# Reading a nanobody interface with an SCP2 domain, mutation by mutation

The target is an SCP2 domain-containing protein from Nitrospirota: MHRRRYGSRATMTPPALKAFFQALPRALDRDAAEDLDAVYQFDLSGPQGGQYVVKIQDGACVVEEGRHPDPHVTLAMAGEDCMKVLNGQLSGPSVLMSGRLRITGDIGLAMQLKALFPTLT

The starting binder is a 120-residue nanobody: QVQLVESGGGMVQPGGSLRLSCAASGFTYSNSLMSWVRRAPGKGPEWVSTIEEYKDITDYADSVKGRFTISRDNAKNTLYLQMNSLKPEDTALYYCAKLVLVDGEQRTYWGQGTQVTVSS

Folding the sequences together gives this model.
């Protein structure tokens, strides 16, 4: 007998962003993180959003939920767009150039994220 | 203000090479990046490559990785895109863009574009 499900999966909202950020410490490229001391603030809006702090120091990565008082760089975007970036449907630079990603602080640090976490595409 | 002027486009056969240039003039910003964005016939804008101006951090779209190289000449305030192994799907109007942060505000400046045509 054949499958009966069609189209109904579009209504589910998986909590992928929280799990993604919690996995970042294991995904860090230690060579790319050598001598880096940086605090990244992610402000992700909307229903799938959240606030995450990613701290890089001495080849290690720590992730916390919430807001850091003085991050080196803040990346702000809709959580939905962030999911599309992580799914490969959008690139980080494309959402930046279209105005859907806003950066405060050090643009160079934001650009380093792909090298720090190369499995994130 | 910032002005961007692209050049170096043209017609080339598949497998060929071109180098695009983008001459920038106007204010210099310490916290900025530059990008190439292309628009193929009947398609929306597609990001191609980005370089952060002071740390030389680069990134490329998967479709061009290994074939295109972005670079800068800071003395000439000029951005380059070396395009090798060109394919018909690379046919597009190529825009240079500069994104700056001024007093916490993002501003993006665009050039008028230069046409690249890859025809078999």
């Amino acid at each position: 007998m054949h499958r009966r499900r069609y189209g109904s999966r579009a209504t589910m909202t998986p909590p992928a962003l929280k799990a993604f950020f919690q996995a970042l410490p294991r995904a860090l490229d230690r060579d790319a993180a050598e001598d880096l001391d940086a605090v990244y603030q992610f402000d992700l809006s909307g229903p799938q959003g959240g606030q995450y702090v990613v701290k890089i120091q001495d080849g290690a990565c720590v992730v916390e939920e919430g807001r850091h008082p003085d991050p080196h760089v803040t990346l702000a975007m809709a959580g939905e767009d962030c999911m599309k970036v992580l799914n490969g449907q959008l690139s980080g630079p494309s959402v930046l150039m279209s105005g859907r990603l806003r950066i405060t602080g050090d643009i160079g640090l934001a650009m380093q994220l792909k090298a720090l976490f190369p499995t994130l595409t | 203000q910032v002005q961007l002027v692209e050049s170096g486009g043209g017609m080339v056969q598949p497998g060929g090479s071109l180098r695009l240039s983008c001459a920038a003039s106007g204010f210099t910003y310490s916290n900025s990046l530059m990008s190439w964005v292309r628009r193929a016939p009947g398609k929306g804008p597609e990001w191609v490559s980005t370089i952060e101006e002071y740390k030389d951090i680069t990134d490329y779209a998967d479709s061009v990785k290994g074939r295109f190289t972005i670079s800068r000449d800071n003395a000439k305030n000029t951005l380059y895109l070396q395009m090798n192994s060109l394919k018909p799907e690379d046919t597009a109007l190529y825009y240079c863009a500069k994104l700056v942060l001024v007093d916490g505000e993002q501003r993006t400046y665009w050039g008028q574009g230069t046409q690249v045509t890859v025809s078999s």

The target's site has two helical stretches, one bearing Pro93, Leu96 and Met97, the other Ile107, Gly108, Met111, Gln112 and Lys114. Between them run a strand, including Arg102 to Thr104, and a loop holding Gly105 and Asp106. Numbering is sequential along each chain and follows no antibody scheme. All structures and outcomes here come from computation, not measurement.

## Trial 1: Tyrosine in place of Lys55

Is tyrosine in place of the binder's Lys55 a favourable change for binding? Yes, it is predicted to be favourable.

In CDR2, lysine forms a salt bridge with the target's Asp106. Tyrosine trades this for packing against the target's Gly108 and Gln112. Glycine leaves a helix surface open, which may suit a flat ring. This variant becomes the incumbent, the design on which further mutations are made.

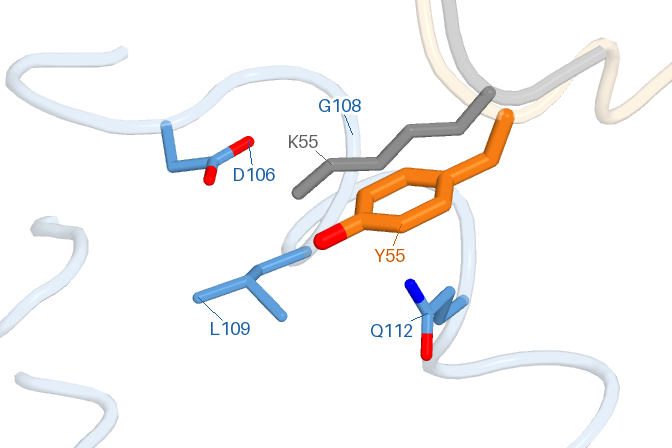
Tyrosine (orange) in place of Lys55 (gray), with target residues Asp106, Gly108, Leu109 and Gln112 (blue). The close-ups each come from a single predicted structure, whose polar contacts are dashed; the text counts only contacts that most of the models share.

## Trial 2: Arginine in place of Ser35

Better, worse or a tie: how would you tag arginine in place of Ser35? Worse, by prediction.

This CDR1 serine rests against the target's Met97. Arginine only grazes that residue and neighbouring Leu96, while the binder's Trp47 loses the target's Ser94 and its Trp110 loses Met97. A long, charged side chain probably fits poorly beside this nonpolar patch.

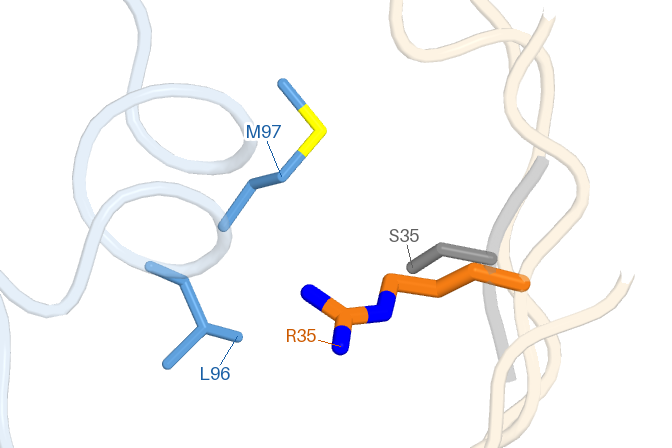
Arginine in place of Ser35, with the target's Leu96 and Met97.

## Trial 3: Tyrosine in place of Ser32, glutamate in place of Leu101

With tyrosine in place of Ser32 and glutamate in place of the binder's Leu101, is the complex more or less stable? Much less stable, as modelled.

Tyrosine in CDR1 firms up a marginal contact with the target's Ile107. But the CDR3 leucine lies across the target's Ile103, Thr104, Gly105 and Ile107, and glutamate holds none of them. The binder's Asn31 also loses its hydrogen bonds, although its Leu33 gains the target's Met97. The lost packing is a plausible cause, but neither mutation is tested alone.

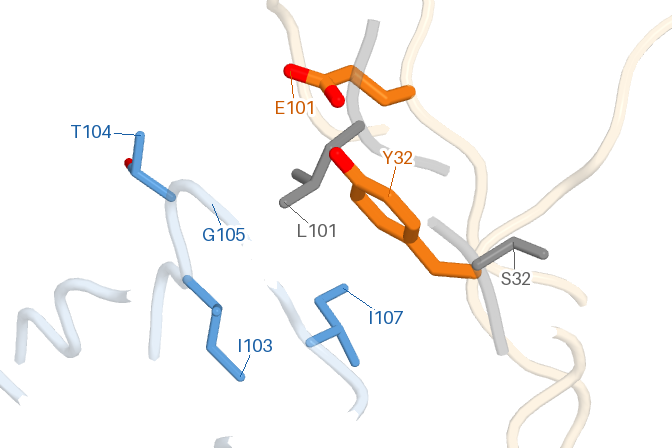
Tyrosine in place of Ser32 and glutamate in place of Leu101, with the target's Ile103, Thr104, Gly105 and Ile107.

## Trial 4: Phenylalanine in place of Gln106

Would phenylalanine in place of Gln106 be worth keeping? No, predicted binding declines sharply.

This CDR3 glutamine leans on the target's Arg102 and hydrogen-bonds to the backbone of its Ile103. Phenylalanine has no polar group to offer that strand. The variant cannot be placed reliably on the target, so blaming the missing bond is an inference.

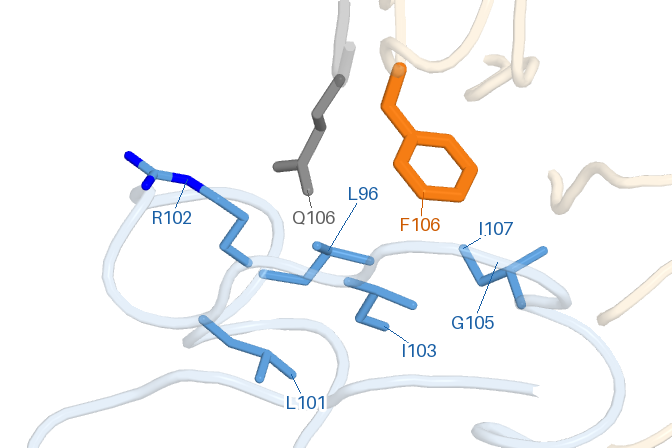
Phenylalanine in place of Gln106, with target residues including Arg102 and Ile103.

## Trial 5: Serine in place of Glu52

Could you say whether serine in place of Glu52 favours binding? It is predicted to be strongly unfavourable.

From CDR2, glutamate spans the target's Ile107, Gly108 and Met111, whereas serine reaches only Met111. Charged residues can pack through their carbon atoms too, and serine may simply be too small.

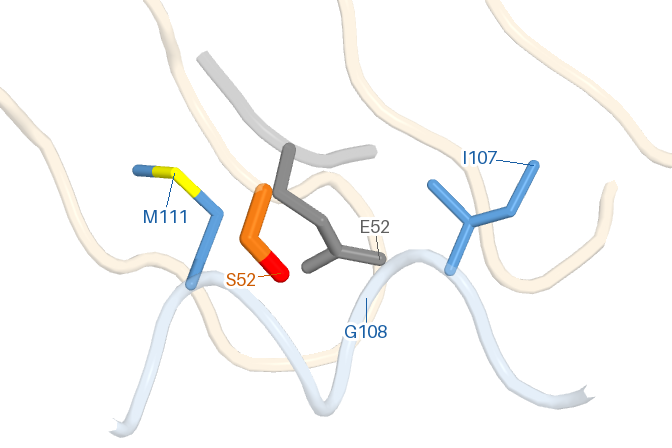
Serine in place of Glu52, with the target's Ile107, Gly108 and Met111.

## Trial 6: Aspartate in place of Glu52

Is aspartate in place of Glu52 better, worse or a tie? The computed answer is worse.

Aspartate keeps the charge but is one carbon shorter. Like serine, it retains the target's Met111 and loses Ile107 and Gly108, though at a smaller cost. Negative charge alone apparently cannot make up for a smaller side chain.

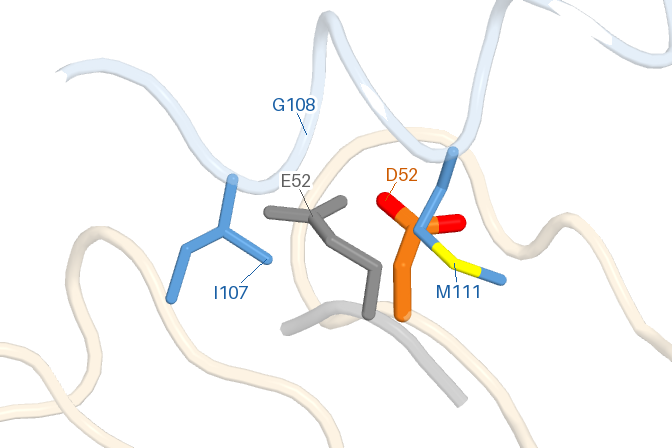
Aspartate in place of Glu52, with the target's Ile107, Gly108 and Met111.

## Trial 7: Leucine in place of Glu52, lysine in place of Tyr55

Does leucine in place of Glu52, with lysine in place of Tyr55, make the complex more or less stable? It is predicted to be about equally stable, and the incumbent stays.

Of glutamate's three target partners, leucine keeps only Gly108. Lysine gives up tyrosine's packing without recovering its salt bridge, and the binder's Ile57 loses the target's Met111 and Gln112. These losses do not explain a tie. The result does suggest that position 52 can do without a charge, at least in this pairing.

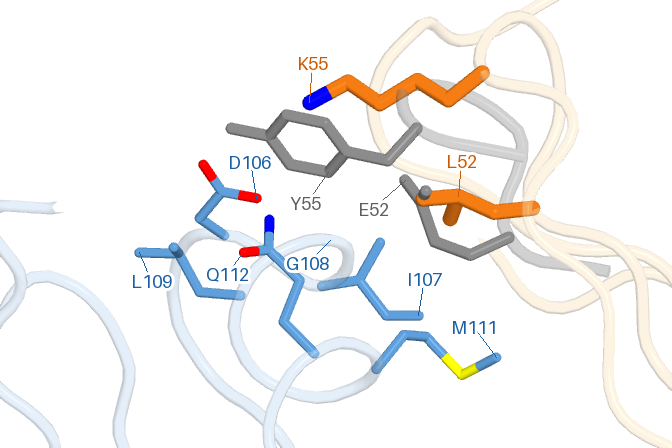
Leucine in place of Glu52 and lysine in place of Tyr55, with target residues including Ile107, Gly108, Met111 and Gln112.

## Trial 8: Aspartate in place of Asn31

If aspartate in place of Asn31 were adopted, would you keep it? No, binding is expected to fall steeply.

This CDR1 asparagine hydrogen-bonds to the target's backbone at Gly105 and Ile107 and nestles against Ile107. Aspartate merely brushes both. The two side chains have nearly the same shape, but aspartate lacks the amide's hydrogen-bond donor, which is probably what this backbone needs.

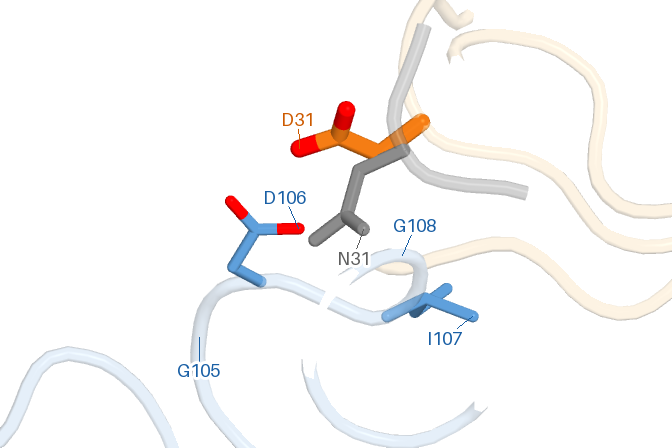
Aspartate in place of Asn31, with the target's Gly105, Asp106, Ile107 and Gly108.

## Trial 9: Phenylalanine in place of Tyr29, alanine in place of Leu33

Are phenylalanine in place of Tyr29 and alanine in place of Leu33 a favourable pair? No, the prediction is very unfavourable.

Both sit in CDR1, where Tyr29 has no lasting target contact and Leu33 meets the target's Ile107. No dependable bound arrangement emerges for the variant. Trimming leucine's nonpolar surface is the likelier cause, but the two effects cannot be separated.

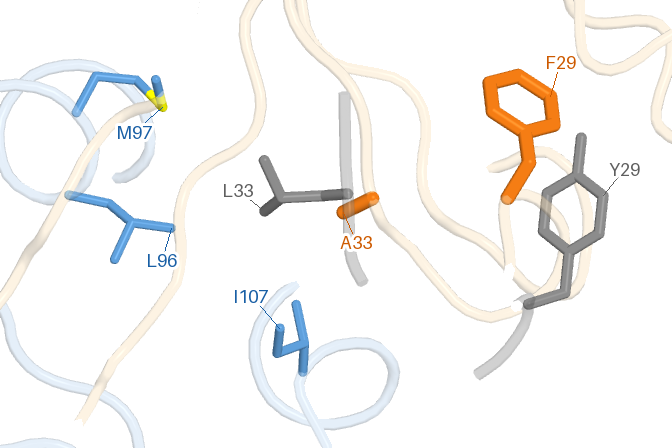
Phenylalanine in place of Tyr29 and alanine in place of Leu33, laid onto the incumbent's pose, with the target's Leu96, Met97 and Ile107.

## Trial 10: Tyrosine in place of Leu33

Which tag fits tyrosine in place of Leu33: better, worse or tie? Worse, as modelled.

Leucine touches the target's Ile107, and tyrosine adds Leu96, Met97 and Met111. The binder's Tyr55 even gains a hydrogen bond to the target's Asp106. Yet the binder's Asn31 loses both backbone bonds and its packing. The larger ring seems to win its contacts at the expense of more valuable ones.

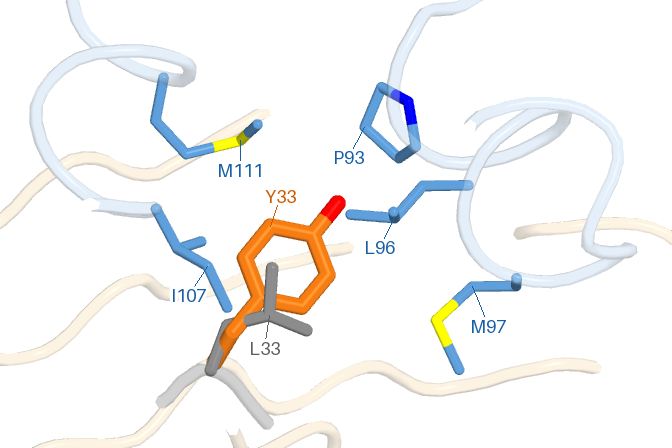
Tyrosine in place of Leu33, with the target's Pro93, Leu96, Met97, Ile107 and Met111.

## Trial 11: Arginine in place of Tyr54

Would arginine in place of Tyr54 leave the complex more or less stable? More stable, by prediction.

This CDR2 tyrosine has no consistent partner on the target, while arginine forms a salt bridge with the target's Asp106. Its long, positive side chain plausibly restores the charge pairing given up at position 55. Arg54 joins Tyr55 in the incumbent.

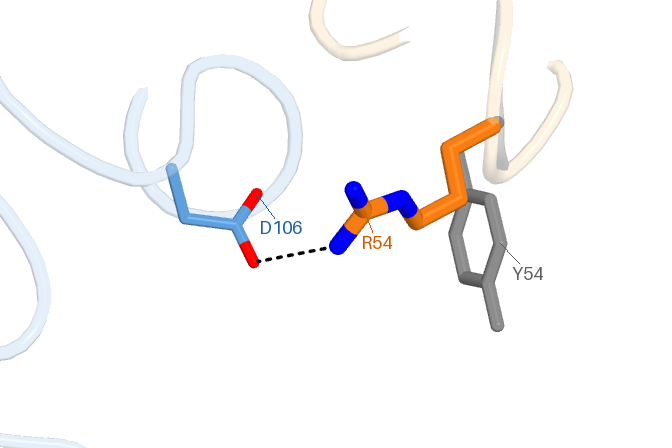
Arginine in place of Tyr54, with the target's Asp106.

## Trial 12: Lysine in place of Ala97

Is lysine in place of the binder's Ala97 worth keeping? No, computed binding drops greatly.

At the base of CDR3, alanine just skims the target's Met97. Lysine makes fuller contact with it, but the binder's Trp110 loses that methionine and its Trp47 loses the target's Ser91. As at position 35, a long, charged residue appears to disturb the framework's packing.

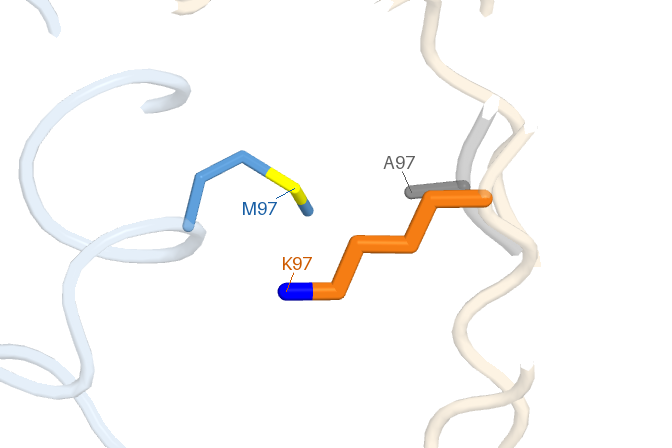
Lysine in place of Ala97, with the target's Met97.

## Trial 13: Glycine in place of Asp56, valine in place of Leu99

Do glycine in place of Asp56 and valine in place of Leu99 favour binding? Yes, together they are predicted to help.

Position 56 in CDR2 has no regular target contact before or after. In CDR3, leucine meets the target's Leu96, whereas valine meets its Met97. The binder's Leu33 picks up Leu96 and its Val37 reaches Met97, though its Leu101 loses the target's Ile107. The smaller valine may let the surfaces settle together, or glycine may ease the CDR2 turn. Credit stays with the pair, and both enter the incumbent.

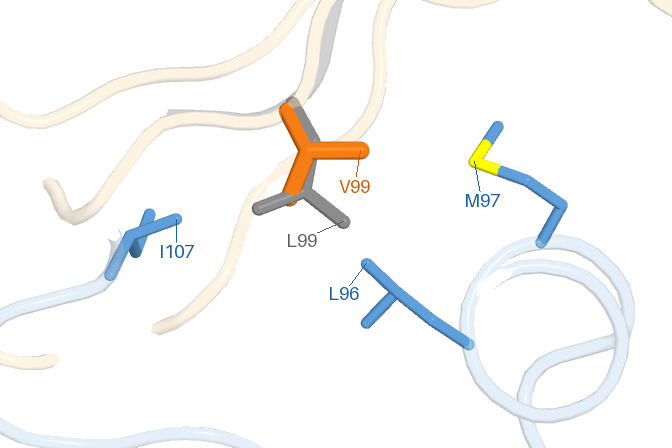
Valine in place of Leu99, with the target's Leu96, Met97 and Ile107.

## Trial 14: Tyrosine in place of Asp59, asparagine in place of Thr108

Would you call tyrosine in place of Asp59, with asparagine in place of Thr108, better, worse or a tie? Far worse, in the prediction.

The CDR2 aspartate forms a salt bridge with the target's Lys114. Tyrosine instead lies against the target's Pro93, Met111 and Lys114 and hydrogen-bonds to Met111's backbone. In CDR3, asparagine drops threonine's faint contact with the target's Met97. The binder's Thr50 loses Met111, while its Leu101 regains the target's Ile107. The lost salt bridge may outweigh the gains, though its effect is not isolated.

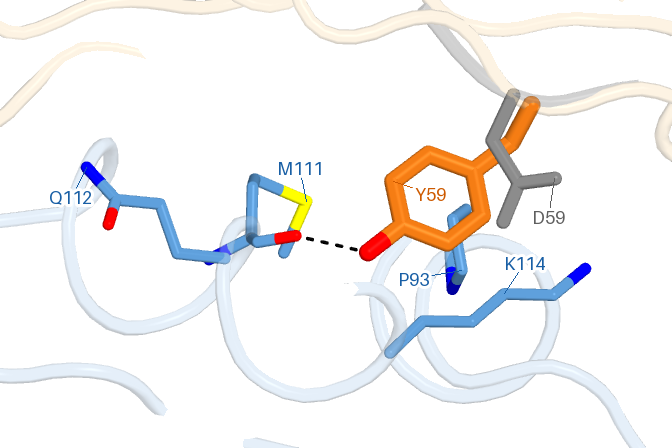
Tyrosine in place of Asp59, with the target's Pro93, Met111, Gln112 and Lys114.

## Trial 15: Phenylalanine in place of Leu33, tryptophan in place of Gln106

With phenylalanine in place of Leu33 and tryptophan in place of Gln106, does the complex gain or lose stability? It is predicted to lose a great deal.

In the incumbent, leucine covers the target's Leu96 and Ile107, and glutamine bonds to the target's backbone at Ile103. The variant's placement is too uncertain to read new contacts. Both positions have already fared poorly with an aromatic ring, so either could be responsible.

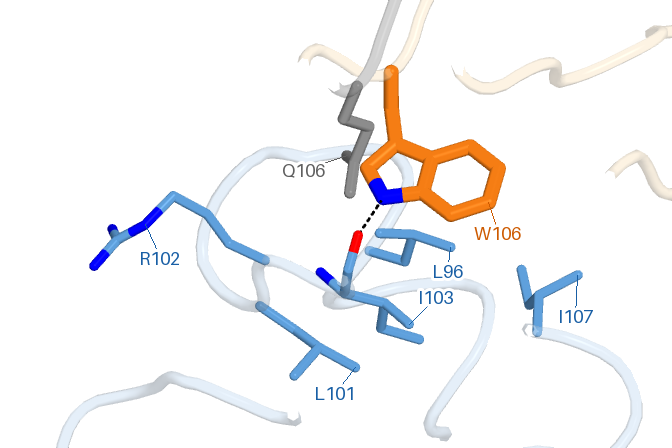
Tryptophan in place of Gln106, with target residues including Leu96, Arg102 and Ile103.

## Trial 16: Leucine in place of Asn31, methionine in place of Ser32

Would you keep leucine in place of Asn31 together with methionine in place of Ser32? No, modelled binding weakens severely.

Methionine presses against the target's Ile107, which serine hardly reaches. Leucine, however, cannot make asparagine's hydrogen bonds and loses its hold on the target, and the binder's Leu101 parts from the target's Thr104. Given trial 8, the missing amide is the leading suspect.

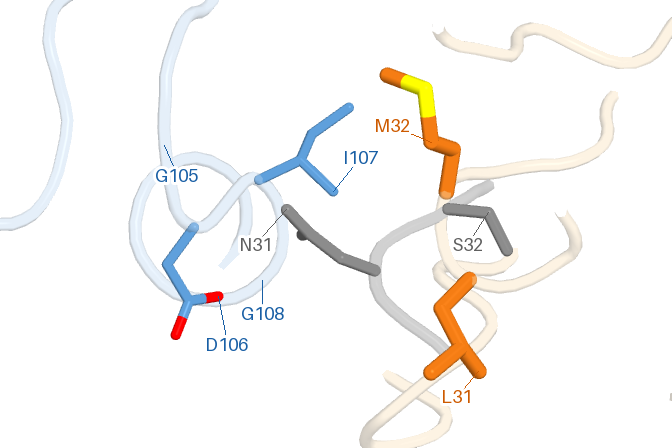
Leucine in place of Asn31 and methionine in place of Ser32, with the target's Gly105, Asp106, Ile107 and Gly108.

## Trial 17: Tyrosine in place of Ser35

Is tyrosine in place of Ser35 a favourable change? No, it is computed to be highly unfavourable.

Tyrosine keeps serine's contact with the target's Met97 and adds packing and a backbone hydrogen bond at its Pro93. Meanwhile the binder's Leu33, Trp47 and Val99 lose the target's Leu96, Ser94 and Met97, respectively, although the binder's Leu101 regains the target's Ile107. Together with the arginine result, this suggests that position 35 has little room.

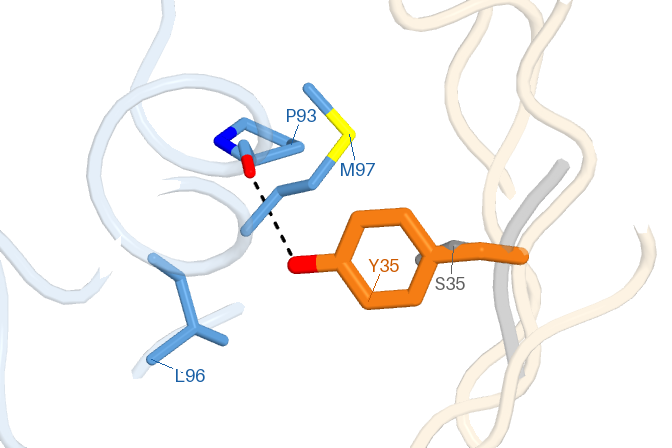
Tyrosine in place of Ser35, with the target's Pro93, Leu96 and Met97.

## What does this target want from a binder?

The best design carries Arg54, Tyr55, Gly56 and Val99. It is predicted to bind far better than the start, and its interface is modelled with confidence.

Its sequence is: QVQLVESGGGMVQPGGSLRLSCAASGFTYSNSLMSWVRRAPGKGPEWVSTIEERYGITDYADSVKGRFTISRDNAKNTLYLQMNSLKPEDTALYYCAKVVLVDGEQRTYWGQGTQVTVSS

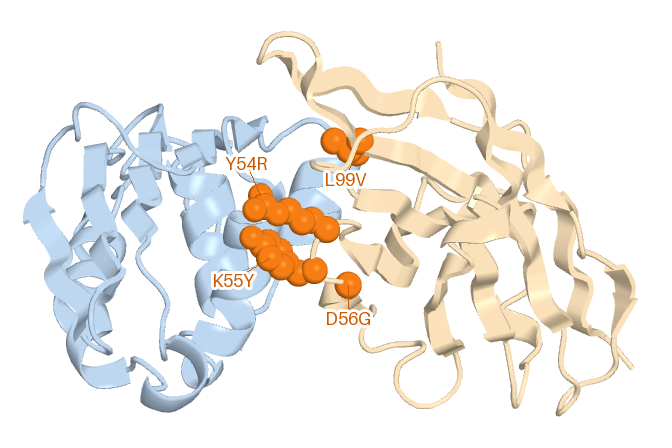
The final complex, with the target pale blue, the binder pale orange and the side chains that differ from the start as orange spheres.

Along the target's strand and loop, the predictions favour amides that bond to backbone, the binder's Asn31 and Gln106, with its nonpolar Leu101 alongside. Against the target's Gly108, they favour tyrosine at binder position 55 and glutamate over smaller residues at 52. They also favour paired charges: the binder's Arg54 with the target's Asp106 and, less certainly, the binder's Asp59 with the target's Lys114.

Around the target's Pro93, Leu96 and Met97, the preferred binder keeps Ser35 and Ala97 small and supplies nonpolar surface from Leu33, Val37, Trp47, Val99 and Trp110. The predictions argue against bulk at binder positions 35 and 97, aromatic rings at 33 and 106, and loss of the amide at 31. A larger side chain may touch more of this target and still cost its neighbours more than it adds.